# Fitting a minibinder to a MaoC-like dehydratase domain

An exposed strand needs backbone hydrogen bonds, acidic side chains need water or polar partners, and aromatic rings favor nonpolar cover. One site on a bacterial protein containing an N-terminal MaoC-like dehydratase domain posed all these problems to a 91-residue minibinder.

Target sequence: MLSEEDLNDKVGYQLPGGEYLLEPYKNWLTNDAVGAPNESSELAHPMFCYYGALASMGLSLEEFFAVFDASSDDGVMFGEAEIDIRRPLNPGSTYTVAGQVTGAIRKNSRKLGVFDLVDFELVLHDGDELVGVSRNSFIFPRELNNDYE

Starting binder: GRRYRWRGDGRVEVEMDPGDDPEPNKRLILPIRFLAVAMQRPIADLLDYVEALINDPALNAEFARRFGLPVDDARRRLRNLLVILRDAFGR

The predicted pose of the binder on its target:
């Protein structure tokens, strides 16, 4: 388990990033999953702002957890998620994904005990154009039923 | 732009610019509500949970009822979503 100082020092950590090709068949599956018309080959389902960002952040979930001295065995959970859609994406297009850790704070709660809340932001660009932002958090359980007197 | 936020406790919040067309929100409701429910468990178990919903008729029926879907549509929709989630989560 990281010290609280080492945890806080993770703020600003740059994710490797990558490229996300939004394949048309994945867009078709996504629209079909929600009962949406598969009407436009020009516009992607808006959830690809979330899906594409996570797919191409440049490290696996296990690698991400390891930055915070954790693994899947620790029961890491998603916290809050947010997408900010600047314009629709296009099937067949490739987007660059970049990201960074924006928050890292140790908390204590009755349900979770000691846990670390890690916020990170992923951005999608079409060339120089910012097209979307995906803000996510992970909850890292650290110590169950710690003292909270 | 439009902002859509969801949490593991099942809450979903939507912020729209004035005058935005609300129709795209309908396409986001199911996946966001599903993710809010799915995020109540460890990430390592998430895809197994989706597979259980697909493969267990009782769990599928309960999920379909919760989300207002015909059972056969719910299974197919979850199968399609599983492909996308595996892609997004690197699995």
């Amino acid at each position: 388990m990281l010290s609280e100082e080492d945890l806080n020092d993770k703020v600003g950590y740059q994710l490797p990033g990558g490229e996300y090709l939004l394949e048309p068949y994945k867009n078709w599956l996504t629209n079909d999953a929600v009962g949406a018309p598969n009407e436009s080959s020009e516009l992607a389902h808006p959830m690809f702002c979330y899906y594409g960002a996570l797919a191409s952040m440049g490290l696996s979930l296990e690698e991400f957890f390891a930055v915070f001295d954790a693994s899947s065995d620790d029961g890491v959970m998603f916290g809050e998620a947010e997408i900010d859609i600047r314009r629709p994406l296009n099937p067949g297009s490739t987007y660059t994904v970049a990201g960074q850790v924006t928050g890292a704070i140790r908390k204590n709660s009755r349900k979770l005990g000691v846990f670390d809340l890690v916020d990170f932001e992923l951005v999608l660009h079409d060339g120089d154009e910012l097209v979307g932002v995906s803000r996510n958090s992970f909850i890292f359980p650290r110590e169950l039923n710690n003292d909270y007197e | 732009g439009r902002r859509y936020r969801w949490r593991g406790d099942g809450r979903v919040e939507v912020e729209m610019d004035p005058g935005d067309d609300p129709e795209p929100n309908k396409r986001l409701i199911l996946p966001i509500r599903f993710l809010a429910v799915a995020m109540q468990r460890p990430i390592a178990d998430l895809l197994d949970y989706v597979e259980a919903l697909i493969n267990d008729p009782a769990l599928n029926a309960e999920f379909a009822r919760r989300f207002g879907l015909p059972v056969d549509d719910a299974r197919r929709r979850l199968r399609n979503l599983l492909v996308i989630l595996r892609d997004a989560f690197g699995r």

All structures and binding outcomes here were computed rather than measured. Each mutant carried substitutions in the binder and was built from, and compared with, the running best.

## The paired strands and nearby loops

Relative to the starting design, Gly1Ile seemed to leave predicted complex formation unaffected. Glycine had grazed target Asp84 and Ile85, while isoleucine lay against target Arg86. A contact at the flexible chain end may have been worth little.

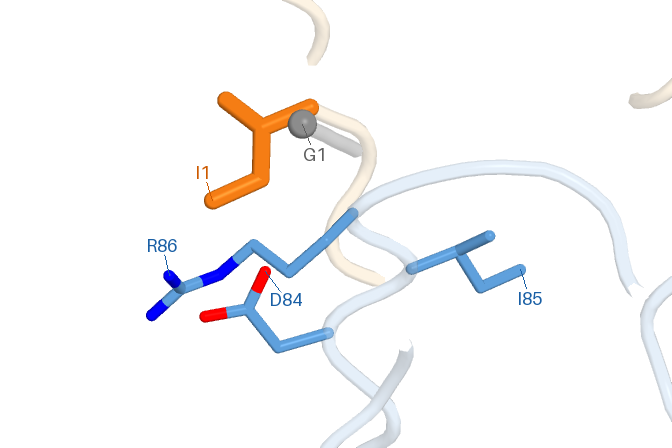
Gly1Ile beside target Asp84, Ile85 and Arg86, with the old residue gray, the new one orange and the target's residues blue. Here and below, any dashes link polar atoms that lie close in one sampled model; a bond that most other predictions lack is treated as absent in the text.

Taken together, Arg41Tyr and Pro42Trp appeared to strongly disfavor modelled binding. In the binder's loop, Arg41 had brushed target Met77 and Pro42 had rested on target Gly75. The mutant could not be placed reliably, so its contacts offered no explanation.

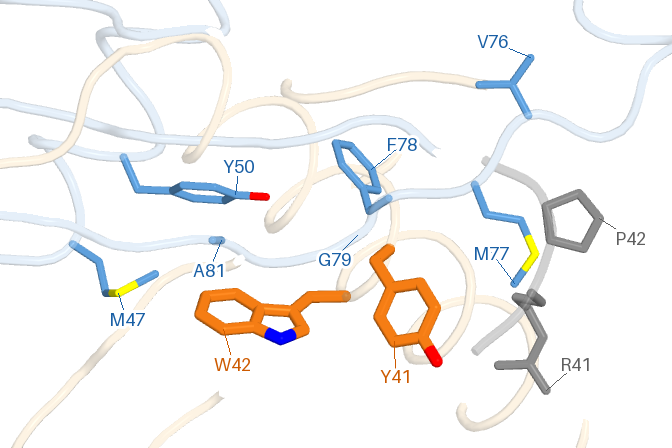
Arg41Tyr and Pro42Trp laid onto the earlier pose, near target Val76, Met77 and Phe78.

## The helical face and its borders

The Leu28Tyr, Arg77Lys and Ala88Met mutant was predicted to bind far worse. Tyr28 kept target Pro46 but traded Met47 for His45, while Lys77 stayed on target Ala33. Met88 reached beyond target Tyr51 to Tyr50 and Leu54. Binder Phe89 lost target Leu54 and binder Leu46 lost target Phe78, suggesting that added bulk disturbed neighboring packing.

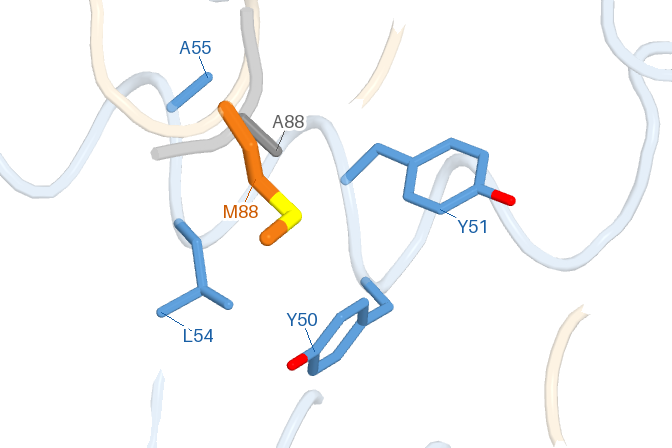
Ala88Met among target Tyr50, Tyr51, Leu54 and Ala55.

Following Arg41Ile, Pro42Asn and Arg76Asn, the binder was expected to bind much more weakly. The loop positions kept their contacts, but position 76 lost its salt bridge to target Asp32. That loss, or a loop loosened without proline, could have been responsible.

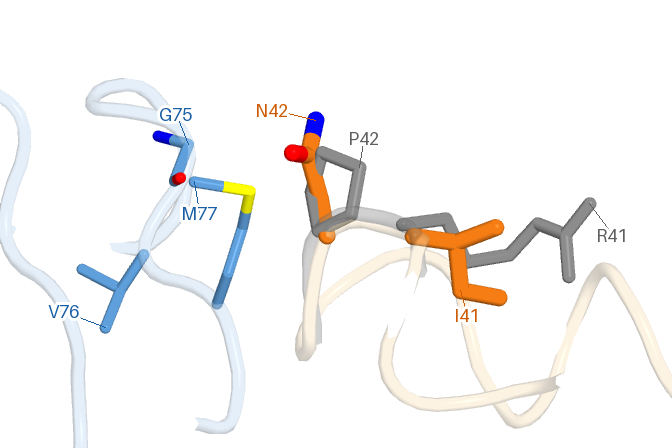
Arg41Ile and Pro42Asn beside target Gly75, Val76 and Met77.

For Arg27Tyr, the computed verdict was stabilizing for binding, and it became the running best. Arginine had touched target Ala36. Tyrosine covered target Gly35, Ala36 and Pro37 and kept the backbone hydrogen bond to target His45. A flat ring probably suited this loop of small residues.

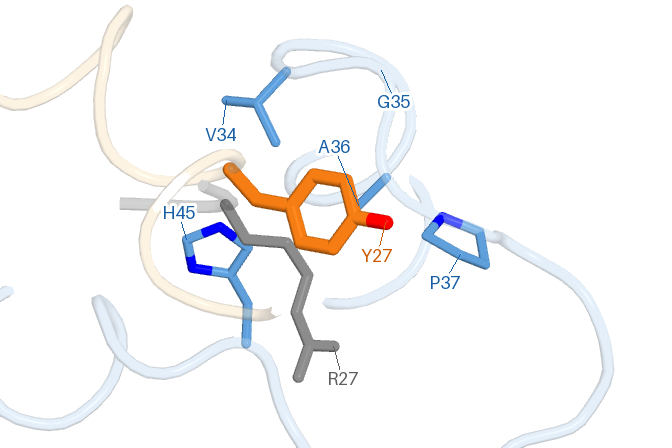
Arg27Tyr with target Val34, Gly35, Ala36, Pro37 and His45.

Relative to the running best, Gly8Pro with Leu28Val was predicted to strongly favor complex formation, and both were carried forward. Pro8 settled against target Gly79, which glycine had only skimmed. Val28 kept target Pro46 and Met47 but released His45, and binder Pro31 lost target Met47. A stiffer loop or an easier fit for valine might explain the gain, but neither substitution was tested alone.

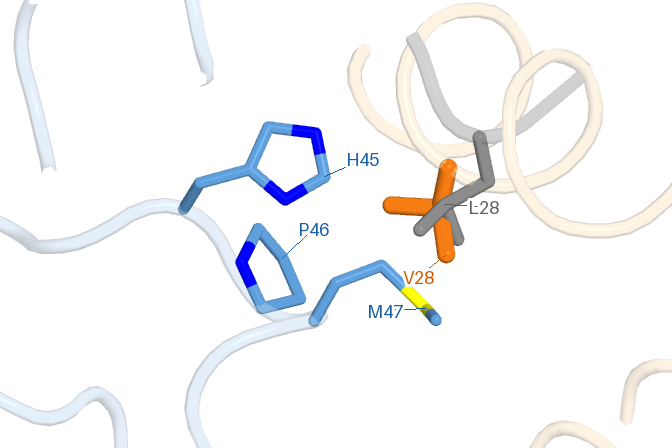
Leu28Val beside target His45, Pro46 and Met47.

## The hydrophobic patches and their rims

As a group, Arg5Leu, Ile43Lys and Leu85Gly appeared to sharply disfavor predicted binding. Ile43 had nestled among target Leu61, Phe65, Val76, Met77, Phe78 and Phe138, with a backbone hydrogen bond to Val76. Lysine held none of these, plausibly because burying a charge is costly. However, Leu5 also gave up a salt bridge to target Glu80, and Gly85 a faint contact with target Tyr51.

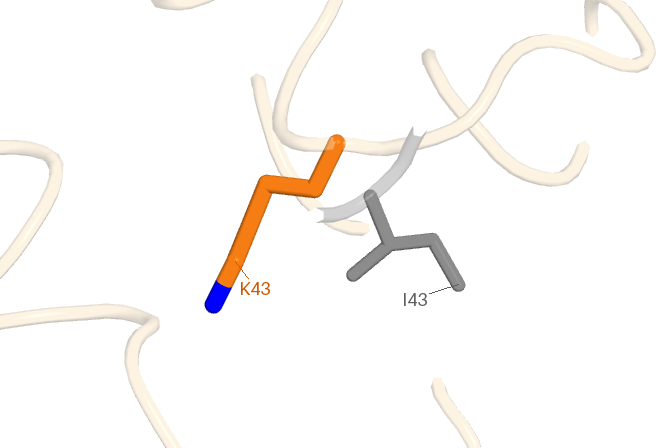
Ile43Lys with the old binder laid onto the new pose and no target residue near enough to draw.

The Ala44Lys mutant bound about the same in the prediction and was set aside. Lysine kept target Ser72 and also reached Asp73, perhaps too exposed to water for the opposite charges to matter much.

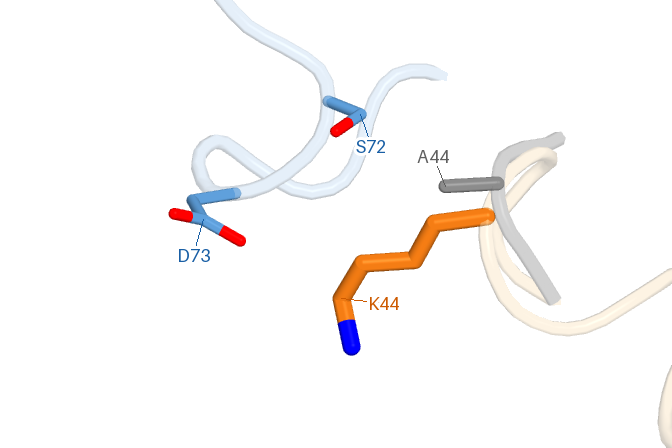
Ala44Lys beside target Ser72 and Asp73.

Following Pro31Ala, Ala44Lys and Leu85Tyr, the binder was predicted to bind more strongly, and all three entered the running best. Ala31 exchanged packing on target Val34 for light touches there and nearby, Lys44 stayed on target Ser72, and Tyr85 pressed against target Tyr51, which leucine had scarcely reached. Binder Tyr27 and Phe34 picked up target Val34, although binder Arg3 lost its salt bridges. Since Ala44Lys alone had been neutral, aromatic packing or removing a helical proline seemed the likelier cause.

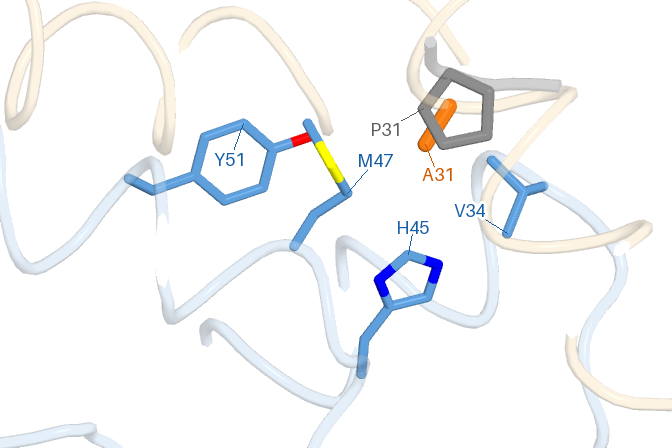
Pro31Ala among target Val34, His45, Met47 and Tyr51.

For Ala88Leu, the computed verdict was neutral for binding. Leucine added target Tyr50 to the existing Tyr51 contact, but binder Ile84 lost target Phe48 and binder Tyr85 lost target Tyr51. The changes may have cancelled out.

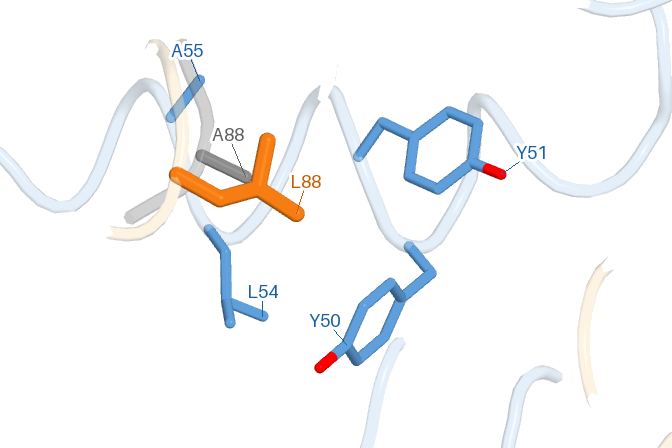
Ala88Leu among target Tyr50, Tyr51, Leu54 and Ala55.

## The acidic surfaces and their neighbors

Relative to the running best, Arg5Gln, Arg41Asn and Arg91Leu seemed to leave modelled complex formation unaffected. Gln5 still leaned on target Glu82, Asn41 grazed target Met77, and position 91 shifted from target Ser60 to Leu61. None of these arginines appeared essential.

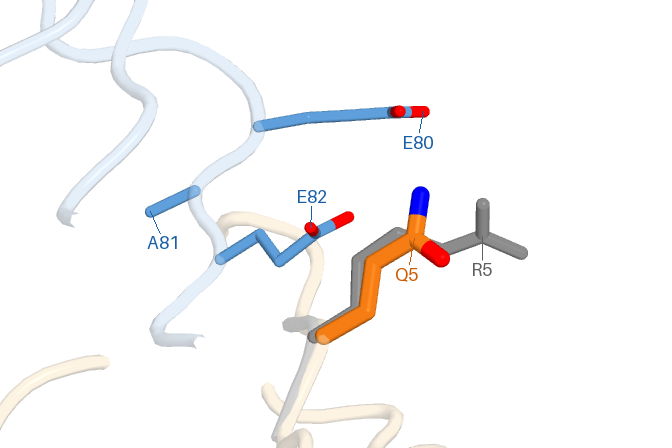
Arg5Gln opposite target Glu80, Ala81 and Glu82.

Taken on its own, Ile32Ala was predicted to be binding-neutral. Alanine hardly reached target Met47, where isoleucine had made firm contact. That packing was apparently dispensable, or offset by changes such as a salt bridge from binder Arg5 to target Glu80.

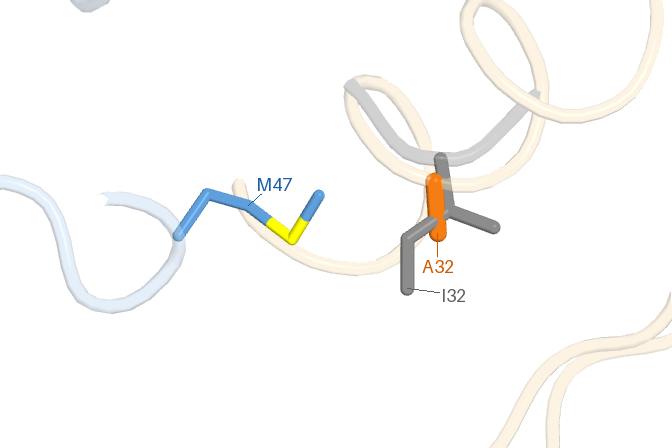
Ile32Ala beside target Met47.

The Arg5Ser, Asn80Asp and Ala88Arg mutant was expected to bind far worse. Asn80 had hydrogen-bonded to target Asp32 and the backbone of target Leu29, whereas aspartate put a negative charge near Asp32. Ser5 gained a hydrogen bond to target Glu82, and Arg88 one to the backbone of target Tyr51. Repulsion was a plausible cause, as was fitting a long, charged arginine into alanine's place.

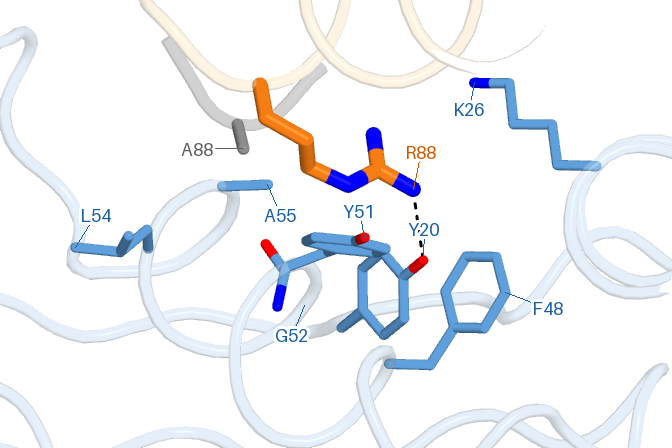
Ala88Arg with target Lys26, Phe48, Tyr51, Leu54 and Ala55.

Following Arg2Lys, Arg3Pro and Val28Trp, predicted binding was weaker. Position 2 lost its backbone hydrogen bond to target Ile85, possibly because the adjacent proline distorted the strand, though Pro3 still touched target Glu82 and Asp84. Trp28 kept target Pro46 but left His45 and Met47 for Ile83 and Ile85, suggesting that it outgrew valine's niche.

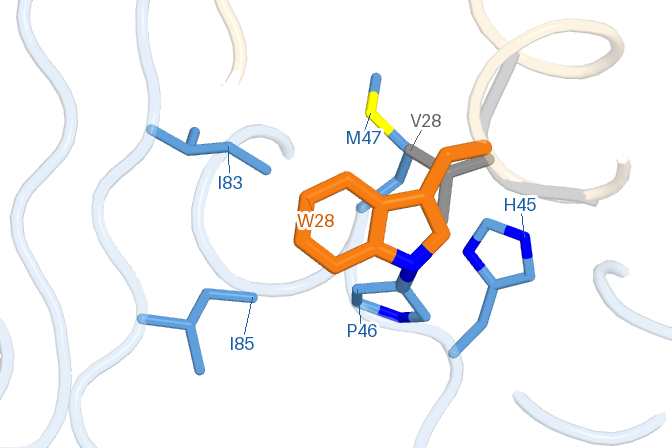
Val28Trp among target His45, Pro46, Met47, Ile83 and Ile85.

For Arg41Phe, the modelled verdict was neutral for binding. Like arginine, phenylalanine only skimmed target Met77 and Phe78. Tolerance of a ring here pointed toward Pro42Trp as the likelier problem in the earlier loop mutant.

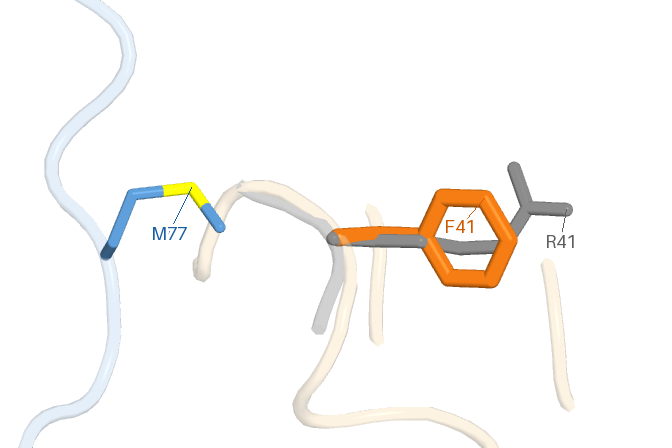
Arg41Phe beside target Met77.

Relative to the running best, Met39Ala with Asn80His seemed to leave predicted complex formation unchanged. Ala39 still reached target Phe78. His80 lost the backbone hydrogen bond to target Leu29 but kept the packing there and the hydrogen bond to target Asp32, apparently standing in for asparagine.

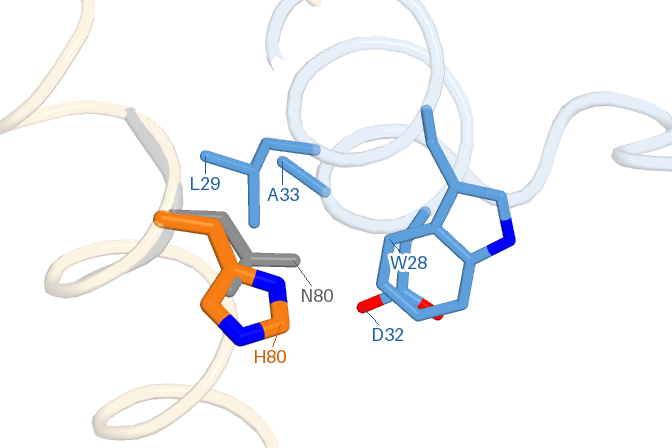
Asn80His with target Trp28, Leu29, Asp32 and Ala33.

Taken together, Met39Ser, Asn80Leu and Arg91Val appeared binding-neutral in the model. Ser39 retained target Phe78, and Val91 let go of target Ser60. Leu80 replaced hydrogen bonds with packing against target Leu29, Asp32 and Ala33, suggesting that those bonds mattered less than avoiding a negative charge.

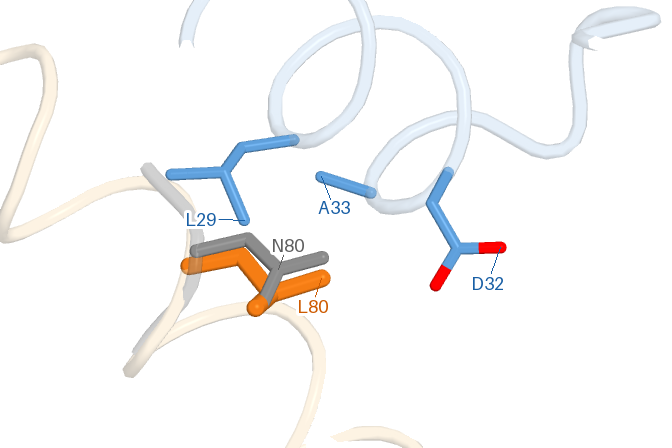
Asn80Leu with target Leu29, Asp32 and Ala33.

## The whole interface

The best design overall carried Gly8Pro, Arg27Tyr, Leu28Val, Pro31Ala, Ala44Lys and Leu85Tyr, and was predicted to bind far better than the start.

Final binder: GRRYRWRPDGRVEVEMDPGDDPEPNKYVILAIRFLAVAMQRPIKDLLDYVEALINDPALNAEFARRFGLPVDDARRRLRNLLVIYRDAFGR

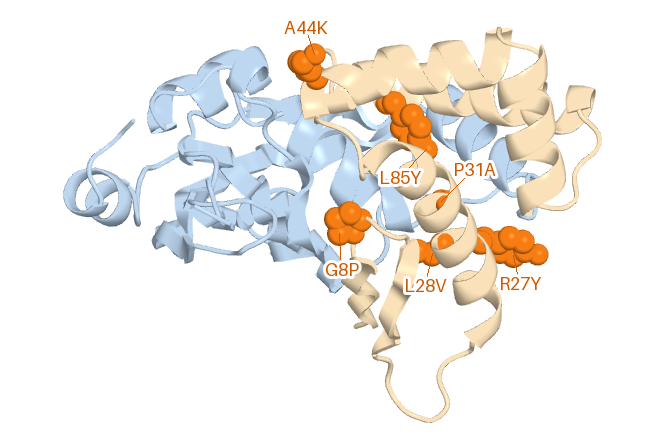
The final complex, with the target pale blue, the binder pale orange and side chains that differ from the start as orange spheres.

In its confidently predicted interface, binder Arg2, Tyr4 and Trp6 paired backbones with target Ile85, Ile83 and Ala81. Binder Ile43 and Phe89 covered the hydrophobic surface around target Phe78, while binder Arg7, Arg76 and Asp87 formed salt bridges with target Glu80, Asp32 and Lys26, respectively.

The predictions favored keeping that framework, along with binder Pro42, and placing an aromatic ring at binder position 27. They also favored proline at 8 together with a compact valine at 28, and alanine at 31 in combination with tyrosine at 85. Binder positions 1, 32, 39, 41, 44 and 91 tolerated change, and 80 accepted several uncharged side chains. With less certainty, because these substitutions came in groups, the predictions argued against a charge at 43, an acid at 80, large rings at 28, methionine or arginine at 88, and proline within the pairing strand.